# Reading a nanobody's interface with a bacterial nucleotidyltransferase domain

The surface this nanobody covers is mostly helical, with aromatic and aliphatic side chains lying among arginines and a polar loop nearby. It belongs to a bacterial polymerase beta nucleotidyltransferase domain-containing protein.

Target sequence: MNPEMTEQQDYSRFIRAWRERISAREKYLSDCRKRAYRQAQKAVSTLQKEYGIKKAFLFGSLLDKNRFTDRSDIDLAVEGLEKAALFEAIGRLSQLGQFHIDILPWEDCKHSLKKEILLNGKLIYENSR

Starting nanobody: QVQLVESGGSLVQPGGSLRLSCAASGRSFRLAAMGWFRQAPGKEREFVAAIFWFDDSINYADSAKGRFTLSRDNTKNTVYLQMNSLKPDDTAVYYCAALVYDTDDDDSVLEEYWGQGTQVTVSS

Predicted starting complex, target first:
């Protein structure tokens, strides 16, 4: 055993605690992110079956592990959802899991947001017919 | 590869102030935590202060509370240790330490880096 390592046990304990705190946070967020993905899939299936949508994109922090937190929303851009149904759909989807779901009508997205979603988002449903 | 470069160590009188900085440089990395340790002659290296990048939380050793302030530059990979009301007992080599992710490696591995140390001497 290196004598210098023995005398350094106190500061090594702090570095080890740093690693453990960071790793625990990452595991927790990874687990949250997996649950959010499953909720998003359920949400889109519900939108398909009950509201007859044409397309759904997932975007925002859920797709970027460096931005995702346990307070993140699930962001969906949805084509073909009637505006009169928007609040009912949000309410229905809020019951599917622990994450708040934001629905943005694709038809109302600004050009810059559409470009971002097409480049960095994920198409998770498209009506083939 | 990441390098940590400390600066700001100097000779100061008791009651004086000093500001240390530590800059991380290199390629393909992302900070997870940074902090300061110190080692006085004949003593073991001890913790001073640290900041975590994911929530900006800061921890201080009891000997630093109320006198030292750790901060970071939001636009750089740099931390600062503002040391006020310095005492002879603060005389030590101050080391910067960091845990970083290697982004070439999918950000899954935390690597430990240390600076060369900067000397702080508090003497009348």
């Amino acid at each position: 055993m290196n004598p210098e390592m023995t005398e350094q046990q106190d500061y090594s304990r702090f570095i080890r605690a740093w690693r453990e705190r960071i790793s625990a946070r990452e595991k927790y967020l990874s687990d949250c992110r997996k649950r959010a993905y499953r909720q998003a899939q359920k949400a889109v299936s519900t939108l398909q079956k009950e509201y007859g949508i044409k397309k759904a994109f997932l975007f925002g922090s859920l797709l970027d592990k460096n931005r995702f937190t346990d307070r993140s929303d699930i962001d969906l851009a949805v084509e073909g959802l009637e505006k009169a149904a928007l609040f009912e759909a949000i309410g229905r989807l809020s019951q599917l899991g622990q994450f708040h779901i934001d629905i943005l009508p694709w038809e109302d997205c600004k050009h810059s947001l559409k470009k971002e979603i097409l480049l960095n988002g994920k198409l998770i449903y498209e009506n083939s017919r | 590869q990441v390098q940590l470069v400390e600066s700001g160590g100097s000779l100061v009188q008791p009651g004086g102030s000093l500001r240390l900085s530590c800059a991380a440089s290199g390629r393909s990395f992302r900070l997870a935590a940074m902090g300061w340790f110190r080692q006085a002659p004949g003593k073991e290296r001890e913790f001073v202060a640290a900041i975590f990048w994911f929530d900006d939380s800061i921890n201080y050793a009891d000997s630093a509370k109320g006198r030292f302030t750790l901060s970071r530059d939001n636009t750089k990979n740099t931390v600062y240790l503002q040391m006020n009301s310095l005492k002879p007992d603060d005389t030590a080599v101050y080391y910067c330490a960091a845990l970083v992710y290697d982004t070439d490696d999918d950000d899954s591995v935390l690597e430990e880096y240390w600076g060369q140390g900067t000397q702080v001497t508090v003497s009348s």

All structures and outcomes here are computed predictions that no experiment has checked. Residues are numbered sequentially along each chain, without an antibody numbering scheme.

At the start, the binder's framework covers target Tyr11, Phe14, Ile15 and Trp18. Its binding loops, CDR1 to CDR3, reach from target Trp18 to Glu26 and across to Lys65 and Asn66. Each candidate is made from, and compared with, the working design, meaning the best one so far.

## Y101F+S108N

Q: How does predicted affinity change with Y101F+S108N?

A: Predicted affinity rises. In CDR3, Phe101 gives up tyrosine's hydrogen bond to target Glu26 but still rests against it and now reaches Ile22. Binder Asn108 hydrogen-bonds to target Lys65, whereas serine had no lasting partner. Binder Arg30 also gains a salt bridge to Glu26. Either edit could be responsible, and both carry forward.

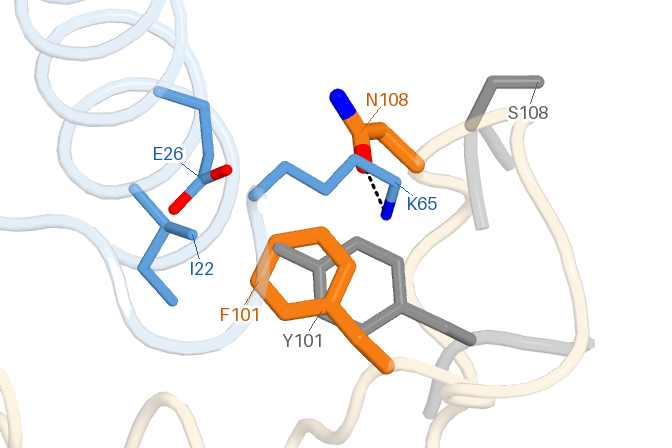
Y101F+S108N with target Ile22, Glu26 and Lys65, showing old side chains in gray, new ones in orange and target residues in blue. Each close-up shows one of several predicted models, with close polar atoms joined by dashes; a bond that most other predictions lack is treated as absent in the text.

## F54N+N59R

Q: Does F54N+N59R undermine the working design's predicted binding?

A: Yes, severely. In CDR2, Phe54 lies against target Arg21, Ile22 and Arg25, while Asn59 only grazes Arg21. The candidate cannot be placed reliably, so any explanation is an inference: Asn54 offers less surface, and Arg59 may bring positive charge too near the target's arginines.

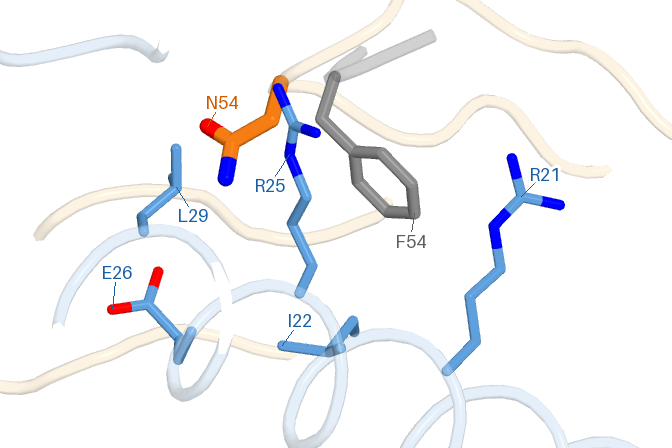
F54N with target Arg21, Ile22, Arg25, Glu26 and Leu29.

## A50Y+L99D

Q: Assume A50Y+L99D is introduced. Is binding predicted to drop?

A: Yes, it is predicted to drop sharply. Ala50 in CDR2 and Leu99 in CDR3 both touch target Trp18, and the leucine also meets Arg19 and Ile22. No trustworthy pose emerges. Tyrosine may crowd the tryptophan, and aspartate may be costly to bury in such nonpolar surroundings.

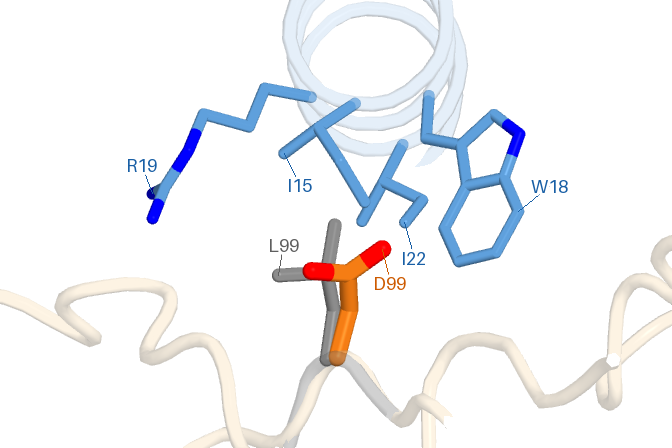
L99D, overlaid on the working design's pose, with target Ile15, Trp18, Arg19 and Ile22.

## L99A+N108Y

Q: Suppose L99A+N108Y is present. Would the nanobody be expected to become a poorer binder?

A: Yes, a much poorer one in the prediction. Its position on the target is uncertain. Alanine probably leaves a gap where binder Leu99 meets target Trp18, Arg19 and Ile22, while Tyr108 may forfeit the hydrogen bond to target Lys65.

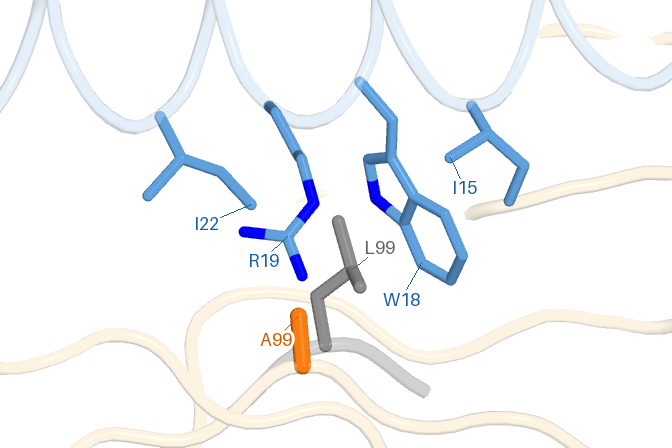
L99A with target Ile15, Trp18, Arg19 and Ile22.

## R30Y+F52I

Q: Is R30Y+F52I predicted to improve on the working design?

A: No, it is a predicted step backward. In CDR1, Arg30 has a salt bridge to target Glu26 and a hydrogen bond to Asn66. Tyr30 instead hydrogen-bonds to target Arg25 and leans on Leu29. In CDR2, Ile52 keeps phenylalanine's contacts with target Trp18 and Arg21 but misses Ile22. Binder Leu31 gains some packing while Ala32, Arg45 and Trp114 lose some, and the gains apparently fall short.

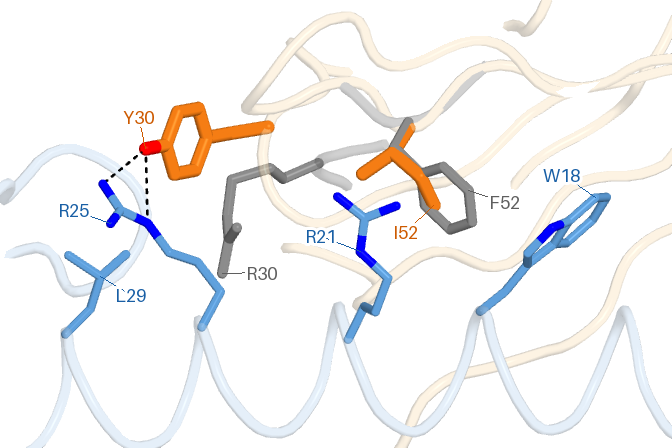
R30Y+F52I, with the earlier binder overlaid on the new pose, beside target Trp18, Arg21, Arg25 and Leu29.

## F54W

Q: What is the predicted effect of F54W on complex formation?

A: Complex formation is predicted to be favored. Binder Trp54 meets the same target residues as phenylalanine does: Arg21, Ile22 and Arg25. With no new partner, the likely reason is that the larger ring covers them better, since arginine's flat charged group pairs well with aromatic faces. This edit joins the working design.

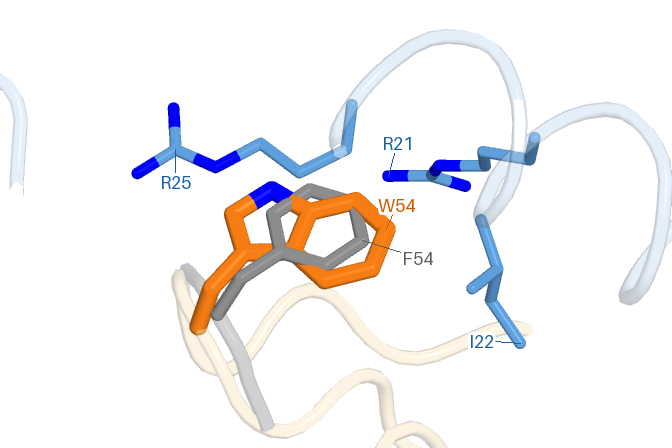
F54W with target Arg21, Ile22 and Arg25.

## R30T+F101Y

Q: What happens to predicted affinity with R30T+F101Y?

A: Predicted affinity falls steeply. There is no dependable pose to inspect, but threonine is short and neutral, so it cannot reproduce binder Arg30's salt bridge to target Glu26 and may not reach Asn66. Binder position 101 also reverts to tyrosine, and the two effects cannot be separated.

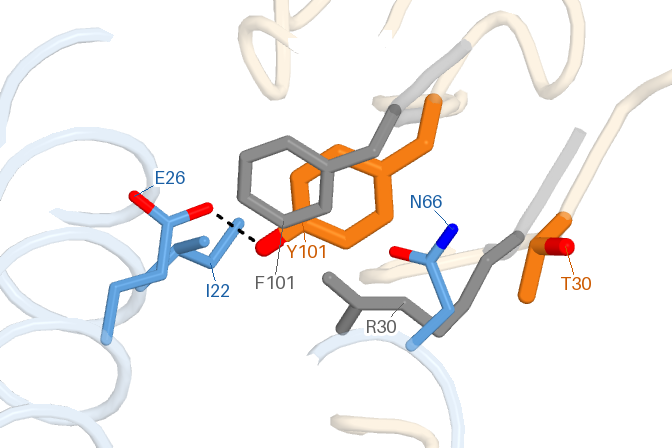
R30T+F101Y with target Ile22, Glu26 and Asn66.

## R30F+F101Y

Q: Is R30F+F101Y predicted to undermine what the working design does well?

A: Yes, and by a wide margin. Binder Phe30 touches target Leu29, Asn66 and Thr69 but lacks arginine's salt bridge and hydrogen bond. Binder Tyr101 keeps phenylalanine's partners, target Ile22 and Glu26. The nanobody shifts, and its Ala32 and Phe52 lose Ile22. This suggests that Arg30's polar links help hold the binder in position.

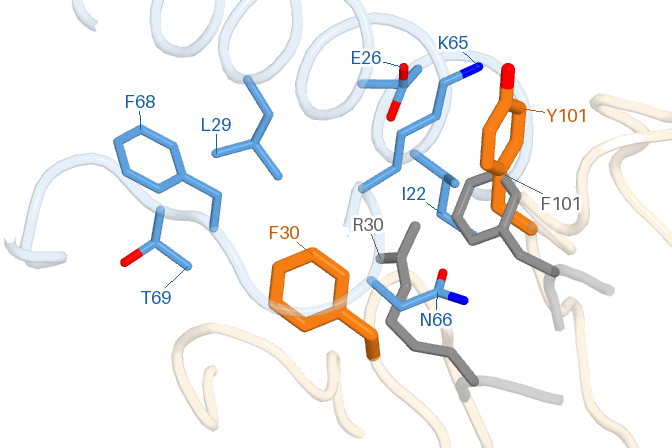
R30F+F101Y, with the earlier binder overlaid on the new pose, near target Ile22, Glu26, Leu29, Asn66 and Thr69.

## R30V+L99R

Q: If R30V+L99R is introduced, is binding predicted to drop?

A: Yes, a large drop is predicted. The modelled complex is too uncertain to read. Valine cannot supply binder Arg30's polar links to target Glu26 and Asn66, and binder Arg99 would probably sit uncomfortably close to target Arg19.

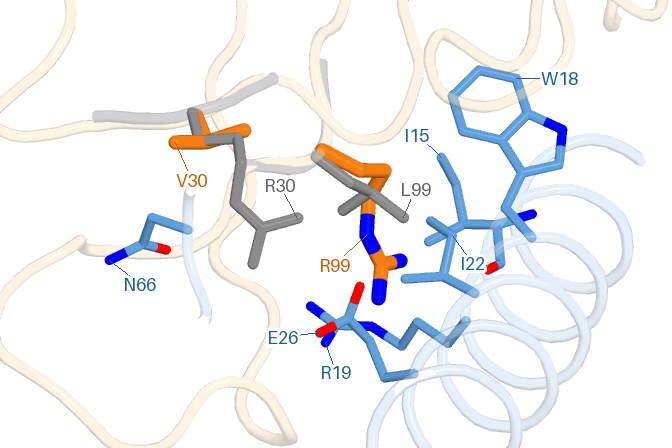
R30V+L99R, overlaid on the working design's pose, with target Trp18, Arg19, Ile22, Glu26 and Asn66.

## D55P+S57G

Q: Suppose the nanobody carries D55P+S57G. Is it expected to be a poorer binder?

A: Yes, it is expected to be far poorer. In CDR2, Asp55 forms a salt bridge with target Arg21, and Ser57 hydrogen-bonds to the same residue. Neither replacement side chain can do this, and proline and glycine may also reshape the loop. Without a reliable pose, both explanations remain tentative.

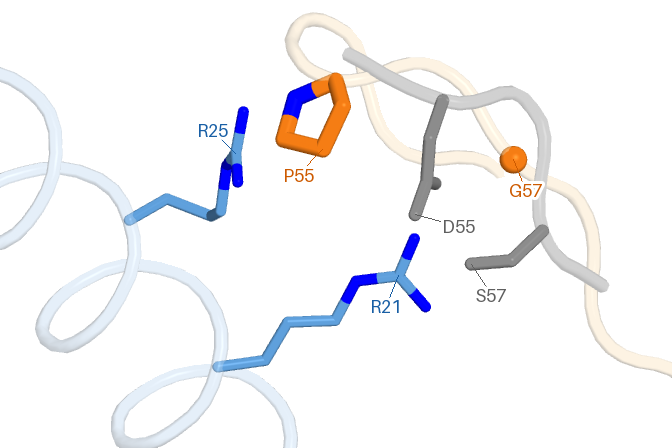
D55P+S57G with target Arg21 and Arg25.

## D105S

Q: Would you expect D105S to improve on the working design?

A: No, the two are predicted to be roughly equal. Aspartate and serine at this CDR3 position both merely brush target Lys65, which may explain why the charge matters little. Binder Asn108 loses its hydrogen bond to Lys65 without evident cost. The edit is not kept.

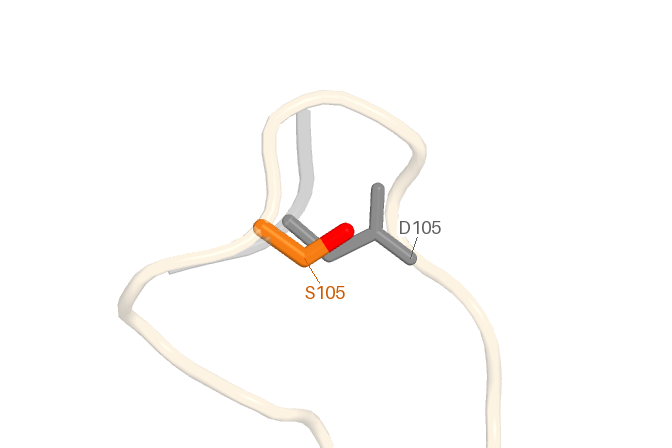
D105S, with no target residue close enough to be drawn.

## A33V+V100A

Q: How is A33V+V100A predicted to affect complex formation?

A: The prediction is more favorable. In CDR1, Ala33 touches only target Trp18, whereas Val33 spans Trp18 and Ile22, although binder Phe52 loses Ile22. Position 100 in CDR3 has no persistent target contact before or after. Nearby, binder Asp106 gains a backbone hydrogen bond to target Lys65, and Asn108 trades its hydrogen bond to that lysine for packing. Better filling by Val33 is plausible, but Ala100 could help indirectly. Both edits carry forward.

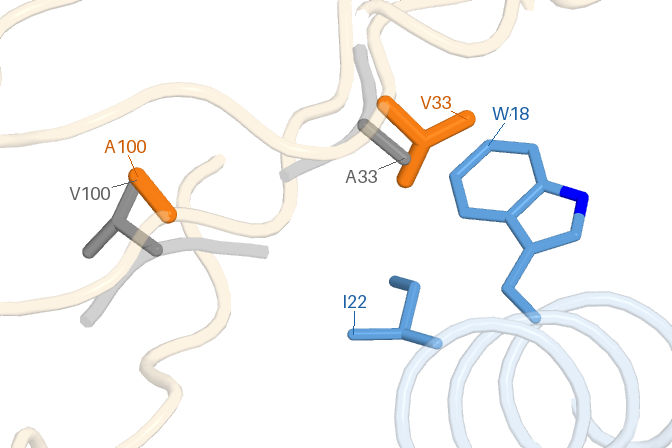
A33V+V100A with target Trp18 and Ile22.

## F52V+N59T

Q: Which way does predicted affinity move with F52V+N59T?

A: Predicted affinity falls. Binder Phe52 rests on target Trp18 and Arg21, but the smaller valine only skims Arg21. Binder Thr59 loses asparagine's faint contact with that arginine. Farther away, binder Leu99 and Glu112 lose their hold on target Arg19. The missing ring is a likely contributor.

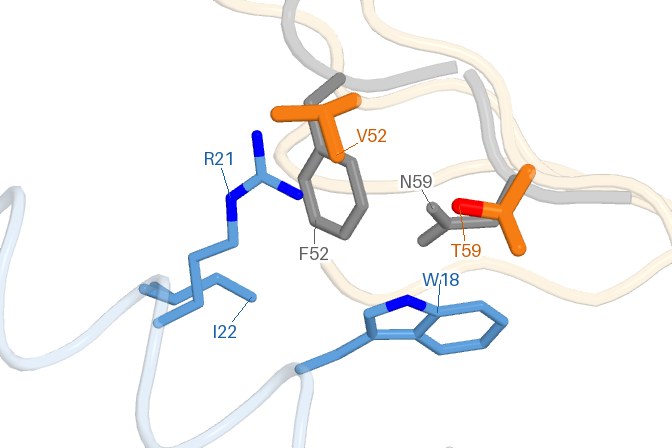
F52V+N59T with target Trp18, Arg21 and Ile22.

## F52W+S57D

Q: Does F52W+S57D undermine the working design's modelled binding?

A: No, it is predicted to keep pace. Binder Trp52 retains target Trp18 and Arg21 and adds Ile22, which binder Val33 loses. Asp57 replaces serine's hydrogen bond to Arg21 with a salt bridge, and binder Ala97 picks up Trp18. These look largely like exchanges of comparable interactions. The working design stays as it is.

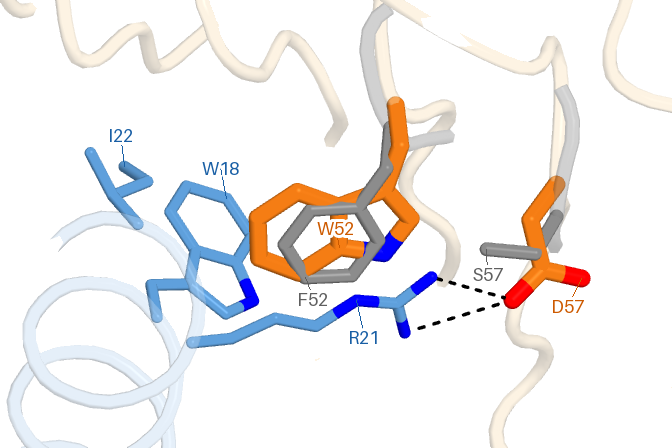
F52W+S57D with target Trp18, Arg21 and Ile22.

## L99R+E111Y

Q: Assume L99R+E111Y is made. Does predicted binding drop?

A: Yes, it drops greatly. Binder Leu99's packing against target Trp18, Arg19 and Ile22 gives way to a positive charge beside Arg19, which probably repels it. In CDR3, Tyr111 loses glutamate's marginal contact with Arg19, and Leu110 loses its backbone hydrogen bond to it. Both edits make the loop more positive, so both may contribute.

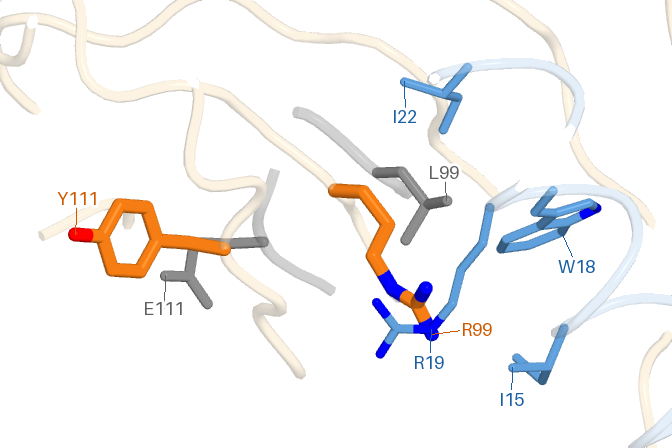
L99R+E111Y with target Ile15, Trp18, Arg19 and Ile22.

## F52G+S57Q

Q: With F52G+S57Q present, would the nanobody be predicted to bind more poorly?

A: Yes, far more poorly in the prediction. Glycine has no side chain to replace binder Phe52 against target Trp18 and Arg21. Binder Gln57 hardly reaches Arg21, where serine makes a hydrogen bond. A new hydrogen bond from binder Glu112 to target Tyr11 apparently cannot compensate.

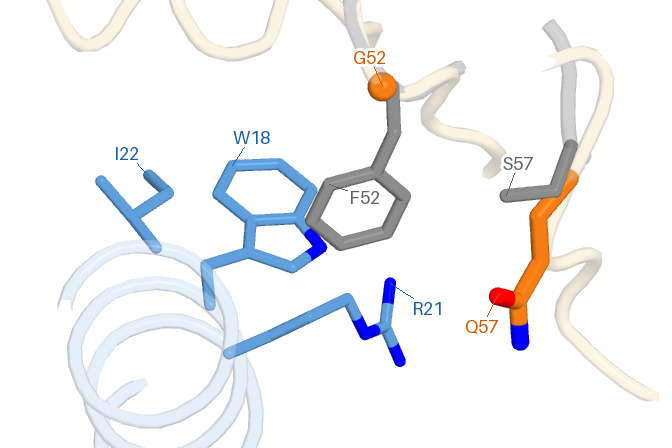
F52G+S57Q with target Trp18, Arg21 and Ile22.

## A32Y+F52R

Q: What do you predict for complex formation with A32Y+F52R?

A: Complex formation is predicted to be strongly disfavored. No convincing arrangement is found. Ala32 in CDR1 sits against target Ile22, where tyrosine may not fit, and binder Arg52 would replace an aromatic ring with a like charge beside target Arg21.

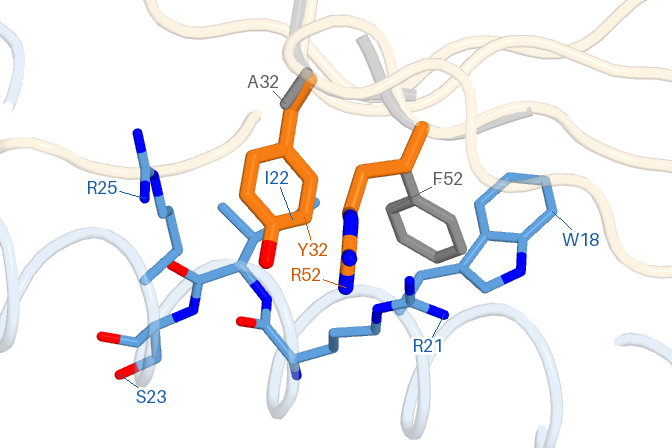
A32Y+F52R, overlaid on the working design's pose, with target Trp18, Arg21, Ile22, Ser23 and Arg25.

## F52N

Q: How does predicted affinity respond to F52N?

A: Predicted affinity falls a long way. Binder Asn52 loses target Trp18 and scarcely meets Arg21. Binder Asp55 also loses its salt bridge to Arg21, though Asn59 gains a hydrogen bond there. This lone edit ties the loss to position 52, where the ring probably both covers the helix and supports the neighboring polar contacts.

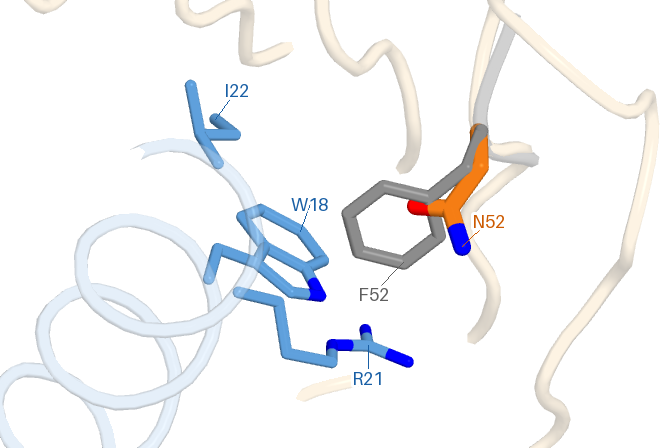
F52N with target Trp18, Arg21 and Ile22.

## The resulting design

The best design overall carries A33V+F54W+V100A+Y101F+S108N. It is predicted to bind far better than the starting nanobody, although confidence in its modelled interface is only moderate.

Final sequence: QVQLVESGGSLVQPGGSLRLSCAASGRSFRLAVMGWFRQAPGKEREFVAAIFWWDDSINYADSAKGRFTLSRDNTKNTVYLQMNSLKPDDTAVYYCAALAFDTDDDDNVLEEYWGQGTQVTVSS

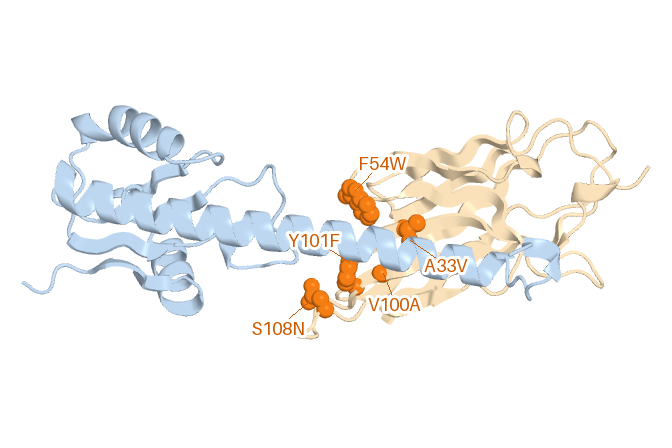
The whole final complex, with the target in pale blue, the binder in pale orange and side chains that differ from the start as orange spheres.

## What this target wants from a binder

The predictions favor close nonpolar cover over target Trp18 and Ile22, supplied by binder Ala32, Val33, Ala50, Leu99 and Phe101. Framework Phe37 and Phe47 extend that cover, though no candidate tests them. The clearest evidence concerns the CDR2 rings beside target Arg21: tryptophan is preferred to phenylalanine at 54, and phenylalanine is strongly preferred to asparagine at 52. Tryptophan at 52 is tolerated alongside S57D.

Around this core, the favored designs match the target's charges. Binder Asp55 and Ser57 engage target Arg21, binder Glu112 pairs with target Arg19, and binder Arg30 links target Glu26 and Asn66.

The predictions argue against nonaromatic residues at binder position 52, small or charged ones at 99, bulky ones at 32 or 50, and removal of Arg30 or of the polar pair at 55 and 57. Apart from position 52, these cautions rest on paired edits, so each position's share is uncertain.